# Designing a minibinder against a Sphingomonas DUF1871 protein

A phenylalanine lies between two glutamates in a loop of the target, a DUF1871 family protein from Sphingomonas, and offers an aromatic ring in acidic surroundings. The site takes in this loop, an acidic helical stretch just after it, and a nearby histidine and methionine. Nothing here has been measured: every structure and every effect on binding is a prediction.

Target sequence (possibly one domain of the protein): MIPKLEAIKHLFLHEWDPIGVVEFPEAADEYDSYALRVFTALHSGATEQDIADYLTWLELDHMGLSVSSGRSEAIACKVIEIHASVPSA

Starting binder, 94 residues: SLFLEAYKVLREVKLPKLRKEAIQIYKEVFIRGVLSERNRRKFEEKMREKLRELREKIERIRGRDREKIKEAAREFVEEEREVLEELLREDERQ

Computed backbone of the complex, before any changes:
């Protein structure tokens, strides 16, 4: 278990959740690959804006969804807080 | 459950927008309880049958033609929407 990665997974499922799976435990791993990608990007020096742009790209281009104004930025801010405060291992 | 079985199939199709559409339907039926108990059971029975047909259709698609698989999945979710709307109308008449 990697605490920082698990925190990002939890954040994506409970606060981002653009597909809306949080109420279905069977789908709790829906965003795990995206969380892993963000975790890796942080260790390669990704900025808050890089994270926000990635989340926006995921919603618009990968998932084909409408983007909520400000959500990508709010979630990216919390990702950066997690990166600063939660150990990698 | 119908959710778990359908979610597994729809996740393999790699159409997140379609999966979101299906999940909204399942929230209406199973979380928000918009159908009568009788019509909730009808929805489950009809959609289990349609899910079985979808699995069989995907198995028969040669060469794993991704566009044909995606089309079949879109038809399945559209059928879910249509069945839900029909059953909502039945409940309104009752």
């Amino acid at each position: 278990m990697i605490p920082k990665l698990e925190a990002i997974k939890h954040l994506f499922l409970h606060e981002w959740d653009p597909i809306g799976v949080v109420e279905f435990p069977e789908a709790a791993d829906e965003y795990d690959s995206y969380a892993l990608r963000v975790f890796t990007a942080l260790h390669s020096g990704a900025t808050e804006q890089d994270i926000a742009d990635y989340l926006t790209w995921l919603e618009l281009d990968h998932m084909g969804l409408s983007v909520s104004s400000g959500r990508s930025e709010a979630i990216a801010c919390k990702v950066i807080e997690i990166h600063a405060s939660v150990p990698s291992a | 459950s119908l959710f778990l079985e359908a979610y597994k199939v729809l996740r393999e199709v790699k159409l997140p927008k379609l999966r979101k559409e299906a999940i909204q339907i399942y929230k209406e039926v199973f979380i928000r309880g918009v159908l009568s108990e009788r019509n909730r059971r009808k929805f489950e029975e009809k959609m289990r049958e349609k899910l079985r047909e979808l699995r069989e259709k995907i198995e028969r698609i040669r060469g794993r033609d991704r566009e044909k698989i995606k089309e079949a999945a879109r038809e399945f979710v559209e059928e879910e929407r249509e069945v839900l709307e029909e059953l909502l109308r039945e409940d309104e008449r009752q």

The binder meets the site mainly through its first two helices. All mutations are in the binder, and each candidate is made from the running best and compared with it.

## Helix 2 and the target's loops

Problem: What happens when Ile23→Leu swaps one isomer for another in helix 2?

Solution: The mutation is computed to be unfavorable, so the starting design remains the running best. Leucine lies against the target's Val21 and Phe24, just as isoleucine does, so the contacts do not explain the loss. Isoleucine branches closer to the backbone and may fit this hydrophobic patch more closely.

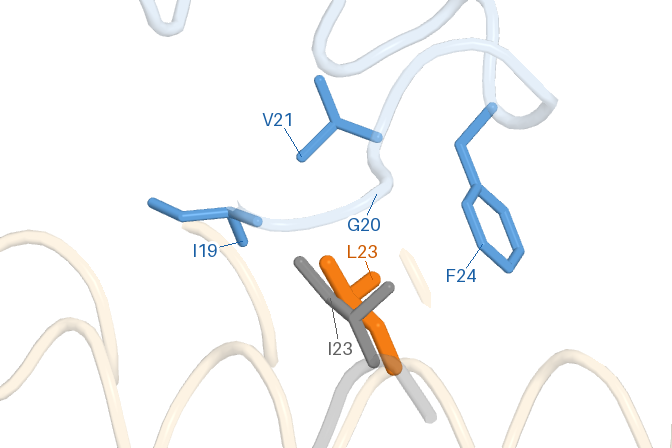
Ile23→Leu beside the target's Ile19, Gly20, Val21 and Phe24, with the old side chain gray, the new one orange and target residues blue. The close-ups each come from a single predicted structure, whose polar contacts are dashed; the text goes by what most predictions agree on, which may be fewer bonds.

Problem: How does Lys27→Tyr fare, one turn further along?

Solution: It is expected to hurt and is set aside. The binder's Lys27 hydrogen-bonds to the backbone of the target's Gly20 and rests against that glycine and Phe24. Tyrosine gives these up and touches the target's Glu23 instead, while the binder's Lys17 picks up the target's Gly64. A flexible chain with an amine tip probably reaches the loop backbone in a way a rigid ring cannot.

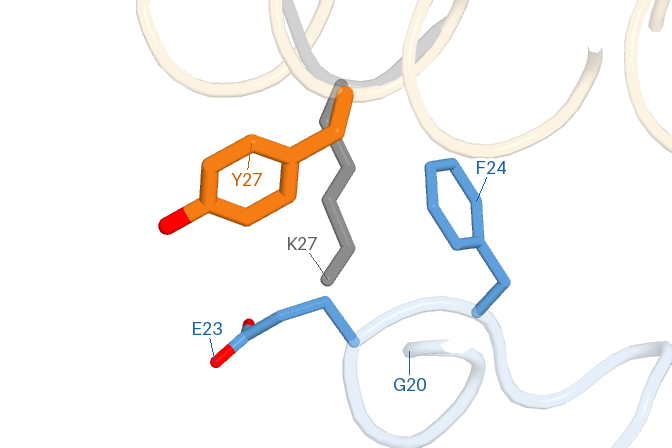
Lys27→Tyr with the target's Gly20, Glu23 and Phe24.

Problem: What comes of combining Ser1→Thr, at the binder's N-terminus, with Pro16→Tyr in helix 2?

Solution: The modelled interaction gets stronger, and both mutations enter the running best. Threonine, like serine, only grazes the target's Glu26. Proline touches just the target's Met63, whereas tyrosine spreads across Ile19, His62 and Met63 and hydrogen-bonds to the target's Tyr34 and His62. A broad ring with a polar tip suits this mixed surface and is the likelier source of the gain, though the pair is not tested separately.

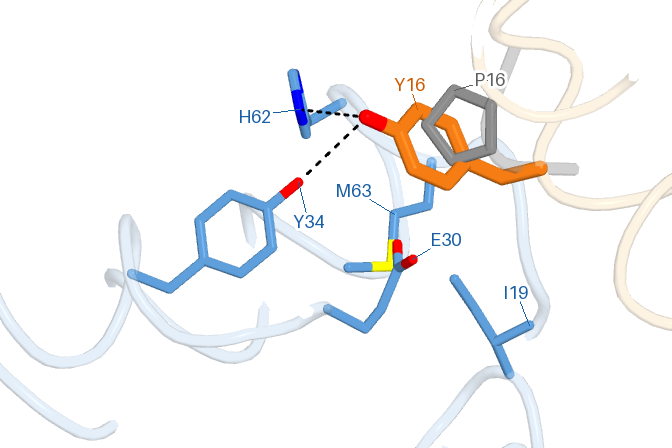
Pro16→Tyr among the target's Ile19, Glu30, Tyr34, His62 and Met63.

Problem: Suppose Arg11→Ser in helix 1 accompanies Lys27→Phe. How does the complex respond?

Solution: The pair is predicted to destabilize it greatly and is dropped. The binder can no longer be placed reliably on the target. Serine cannot form the salt bridge that the binder's Arg11 makes with the target's Asp29, and phenylalanine cannot donate lysine's hydrogen bond to the target's Gly20. Either loss, or both, could be responsible.

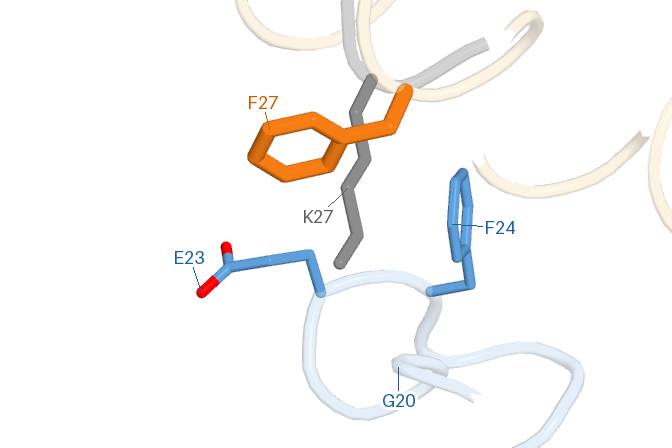
Lys27→Phe with the target's Gly20, Glu23 and Phe24.

Problem: What do Ile31→Arg and Arg32→Val do at the edge of the interface?

Solution: Together they are computed to be highly unfavorable, and neither is kept. The binder's Ile31 lies against the target's Glu23 and Phe24, and its Arg32 brushes Glu23, but neither replacement holds a consistent contact. The binder's Lys27 gains the target's Glu23, while its Phe3 loses the target's Ala27. Removing hydrophobic cover from the target's ring is a plausible cause, although the two mutations cannot be disentangled.

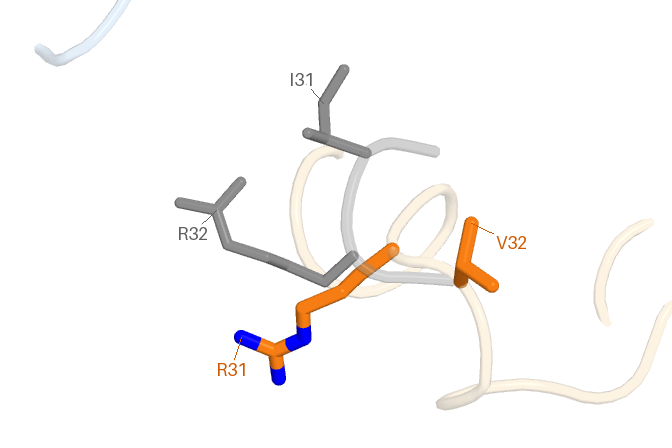
Ile31→Arg and Arg32→Val, with the old binder laid onto the new pose and no target residue close enough to be drawn.

## Helix 1 and the loop around target Phe24

Problem: Phe3→Tyr adds a single hydroxyl in helix 1. What is its effect?

Solution: The modelled interaction gets much weaker, and phenylalanine stays. The binder's Phe3 nestles against the target's Phe24, Glu26 and Ala27, while tyrosine retains only Phe24. New contacts, from the binder's Tyr7 to the target's Val21 and from its Arg19 to the target's Ile19, do not compensate. The spot may have no room for a polar tip on the ring.

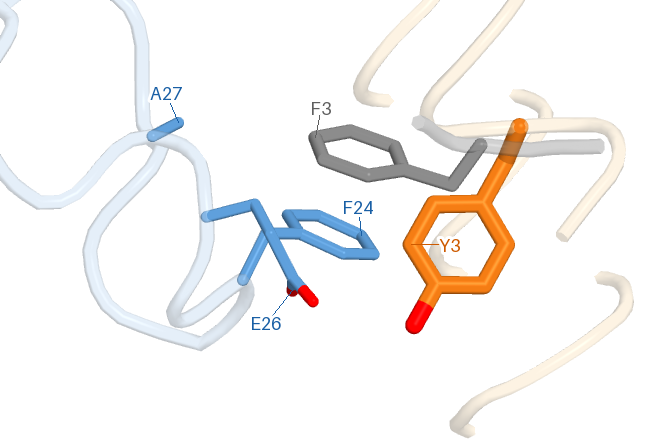
Phe3→Tyr against the target's Phe24, Glu26 and Ala27.

Problem: And Leu4→Lys, at the neighboring position?

Solution: This mutation is expected to help, and it joins Thr1 and Tyr16 in the running best. Both side chains lean on the target's Glu26, and no salt bridge appears, so the contacts alone do not account for the gain. Lysine may preserve the contact through its hydrocarbon stem while adding positive charge near an acidic surface.

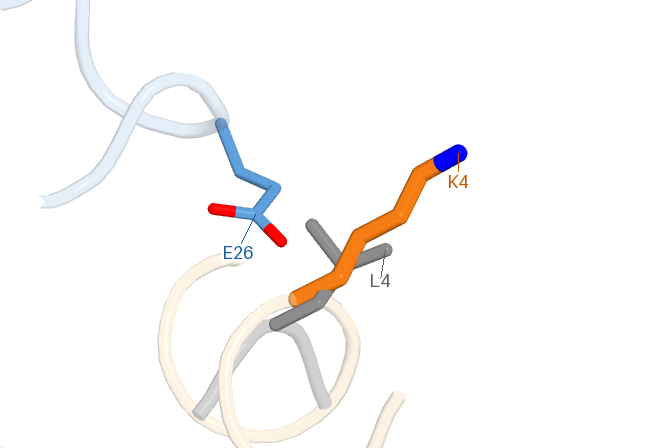
Leu4→Lys next to the target's Glu26.

## The target's Pro18–Ala27 loop and the His62 patch

Problem: What follows when Lys20→Asp reverses a charge in helix 2?

Solution: A large destabilization is predicted, and the candidate is discarded. The binder's Lys20 hydrogen-bonds to the backbone of the target's Pro18 and lies along Ile19. With aspartate, no dependable binding arrangement emerges. A short carboxylate cannot donate that bond, and it probably faces repulsion from the acidic site as well.

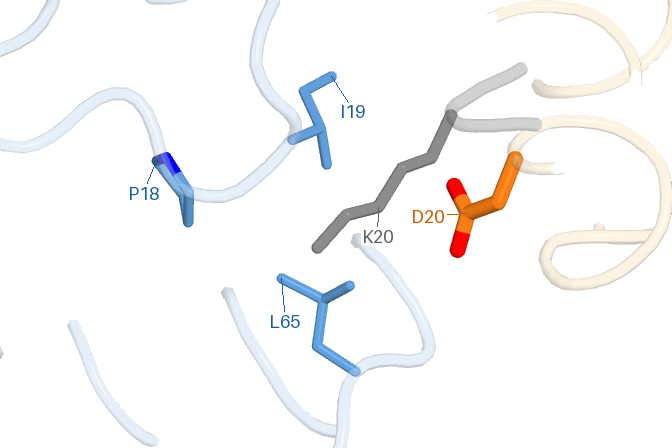
Lys20→Asp near the target's Pro18, Ile19 and Leu65.

Problem: How does an acid fare in helix 1, with Phe3→Asp?

Solution: It is computed to be unfavorable, leaving the running best unchanged. Aspartate keeps the target's Phe24 but loses Glu26 and Ala27. The binder's Lys27 and Ile31 also come away from Phe24, and its Tyr16 loses the hydrogen bond to the target's His62. In exchange, the binder's Lys8 touches the target's Glu26 and its Arg11 pairs with the target's Glu30. A nonpolar ring seems to seat this region best, though the contacts do not explain why aspartate costs less than tyrosine.

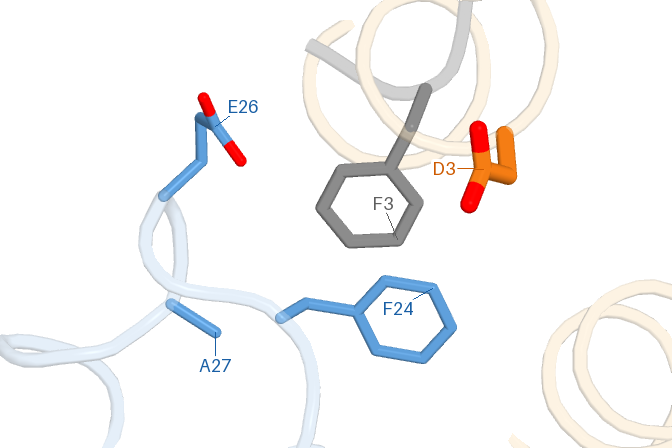
Phe3→Asp with the target's Phe24, Glu26 and Ala27.

Problem: Phe3→Leu stays hydrophobic and Lys20→Arg stays positive. What do they do together?

Solution: They are expected to hurt badly and are not carried forward. The binder's position becomes too uncertain to assign contacts. Leucine may cover less of the target's Phe24, Glu26 and Ala27, and arginine's bulkier head may fit poorly at the target's Pro18 backbone. The blame cannot be divided, but preserving chemical class is not enough for this pair.

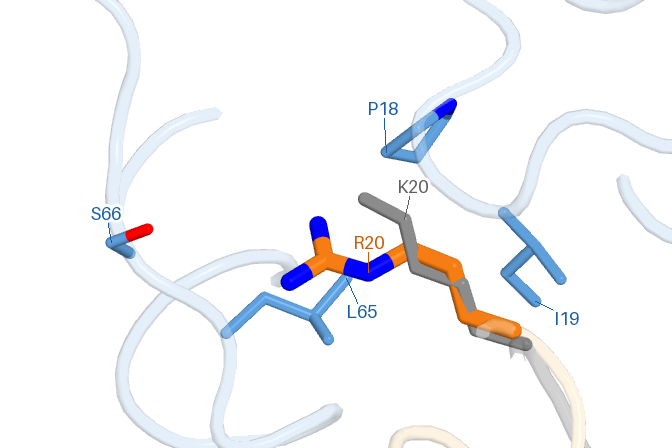
Lys20→Arg beside the target's Pro18, Ile19, Leu65 and Ser66.

Problem: What does a smaller polar side chain do, as in Tyr16→Asn?

Solution: It makes the modelled interaction far weaker, so tyrosine is retained. In the running best, the binder's Tyr16 touches the target's His62 and Met63 and hydrogen-bonds to His62. Asparagine, like the original proline, reaches only Met63. This suggests that the position needs size and reach, and it supports tyrosine's part in the earlier gain.

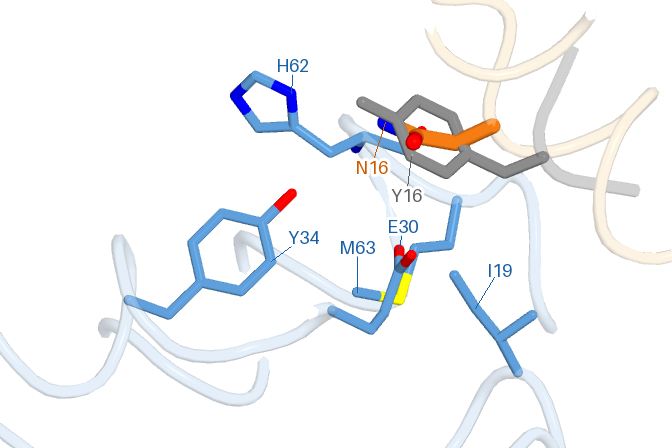
Tyr16→Asn among the target's Ile19, Glu30, Tyr34, His62 and Met63.

## The loop and the acidic stretch at target Asp29 and Glu30

Problem: What results from Tyr7→Met in helix 1 together with Lys20→Glu?

Solution: The combination is computed to be strongly unfavorable and is rejected. No trustworthy arrangement of the complex remains. Methionine lacks the hydroxyl with which the binder's Tyr7, resting on the target's Ala27, hydrogen-bonds to Glu30. Glutamate cannot donate to the target's Pro18 backbone. Given the aspartate result, the acid could be enough to explain this, so methionine's own effect is unknown.

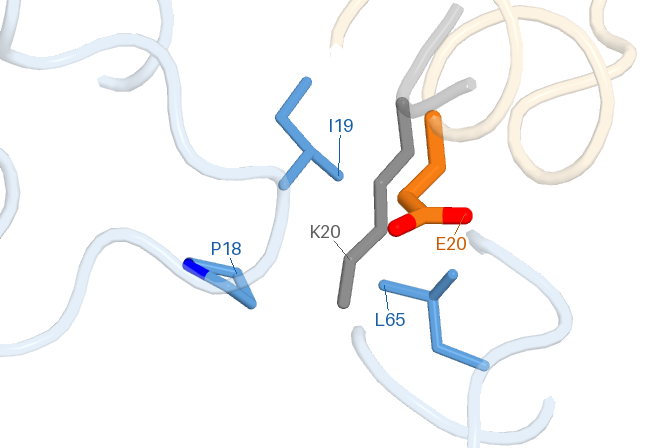
Lys20→Glu near the target's Pro18, Ile19 and Leu65.

Problem: How does Phe3→Tyr behave now that the binder carries Lys4?

Solution: Once again it is predicted to destabilize the complex greatly, and it is left out. Tyrosine keeps the target's Phe24 and loses Glu26 and Ala27. This time the binder's Arg11 gains a salt bridge to the target's Glu30, and its Ile31 loses the target's Glu23. The same local loss in both backgrounds points to the hydroxyl itself.

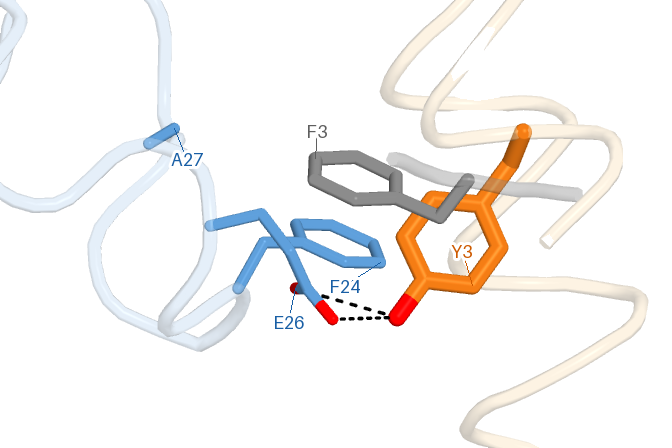
Phe3→Tyr with the target's Phe24, Glu26 and Ala27.

Problem: What happens with Tyr7→Arg?

Solution: The mutation is predicted to stabilize the complex and becomes part of the running best. Arginine keeps tyrosine's contact with the target's Ala27, replaces the hydrogen bond to Glu30 with salt bridges to Asp29 and Glu30, and hydrogen-bonds to the Glu26 backbone. Its broad, positive head appears well matched to these clustered acceptors. The binder's Thr1 also gains a hydrogen bond to the target's Glu26, and its Ile23 reaches the target's Ile19. The gain comes even though the binder's Arg11 loses its bridge to Asp29 and its Tyr16 loses the bond to the target's His62.

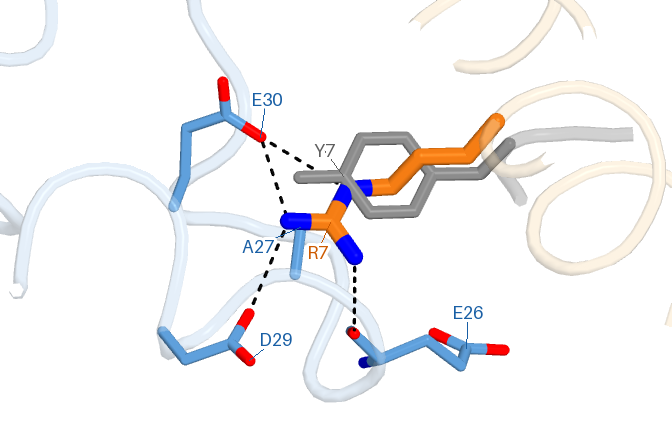
Tyr7→Arg with the target's Glu26, Ala27, Asp29 and Glu30.

Problem: What if Lys20→Gln and Lys27→Ala both bring neutral residues into helix 2?

Solution: The pair is expected to hurt severely, so both lysines stay. The binder has no well-defined placement without them. In the running best they hydrogen-bond to the target's backbone at Pro18 and Gly20. Alanine cannot do this, and glutamine is a shorter, uncharged donor, but their separate costs are unknown.

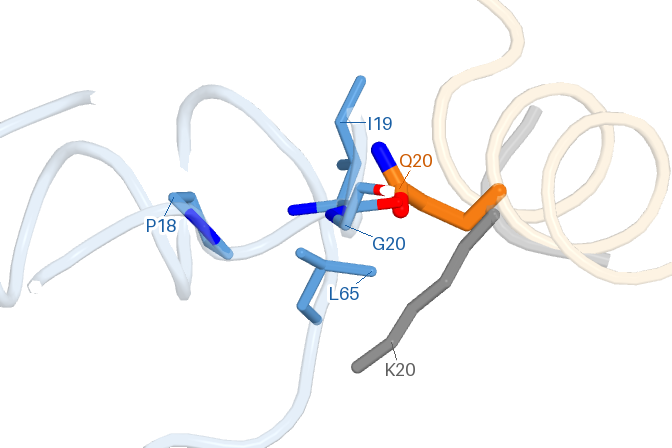
Lys20→Gln with the target's Pro18, Ile19, Gly20 and Leu65, the variant laid onto the earlier design's pose.

Problem: How do Arg7→Lys in helix 1 and Arg19→Gln in helix 2 fare together?

Solution: The modelled interaction gets much weaker, and both arginines are kept. Lysine holds the target's Ala27 and Glu30 but loses Asp29 and the Glu26 backbone. Glutamine touches the target's Ile19 and reduces the salt bridge with Glu30 to a hydrogen bond. The binder's Arg11 now engages Glu30 through a salt bridge and a backbone hydrogen bond, while its Ile23 leaves the target's Ile19 and Val21. Thinner charge pairing and looser packing may both contribute, and neither mutation is isolated.

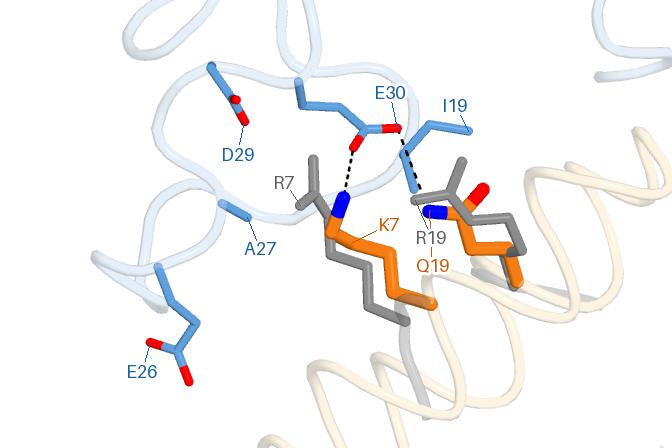
Arg7→Lys and Arg19→Gln with the target's Ile19, Glu26, Ala27, Asp29 and Glu30.

## The whole interface

The best design overall carries Ser1→Thr, Leu4→Lys, Tyr7→Arg and Pro16→Tyr. It is computed to be far more favorable than the starting design, and its interface is predicted with confidence.

Final binder: TLFKEARKVLREVKLYKLRKEAIQIYKEVFIRGVLSERNRRKFEEKMREKLRELREKIERIRGRDREKIKEAAREFVEEEREVLEELLREDERQ

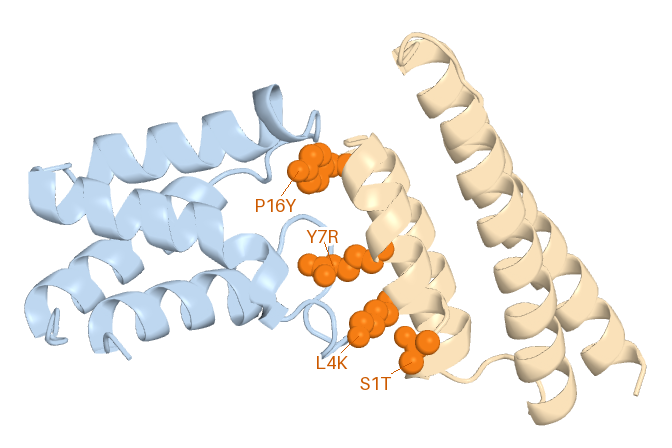
The whole final complex, with the target pale blue, the binder pale orange and the side chains that differ from the start shown as orange spheres.

The predictions favor nonpolar cover for the target's loop. The binder's Phe3 and Ile31, joined by Tyr26, surround the target's Phe24, and the binder's Ile23 lies against the target's Ile19 and Val21. A large ring at binder position 16 is also favored. In the final design it rests on the target's Ile19 and Met63 without its earlier hydrogen bonds, so its bulk may matter most.

They also favor long, positive side chains around that cover. The binder's Lys20 and Lys27 bond to the target's backbone at Pro18 and Gly20. Its Arg7 pairs with the target's Asp29 and Glu30, its Arg19 with Glu30, and its Lys4 sits beside the target's Glu26. The support for Arg19 and Ile31 comes only from their contacts and from paired mutations.

The predictions argue against a hydroxyl or an acid on the side chain at binder position 3, a small residue at 16, an acid at 20, leucine at 23 and an aromatic ring at 27.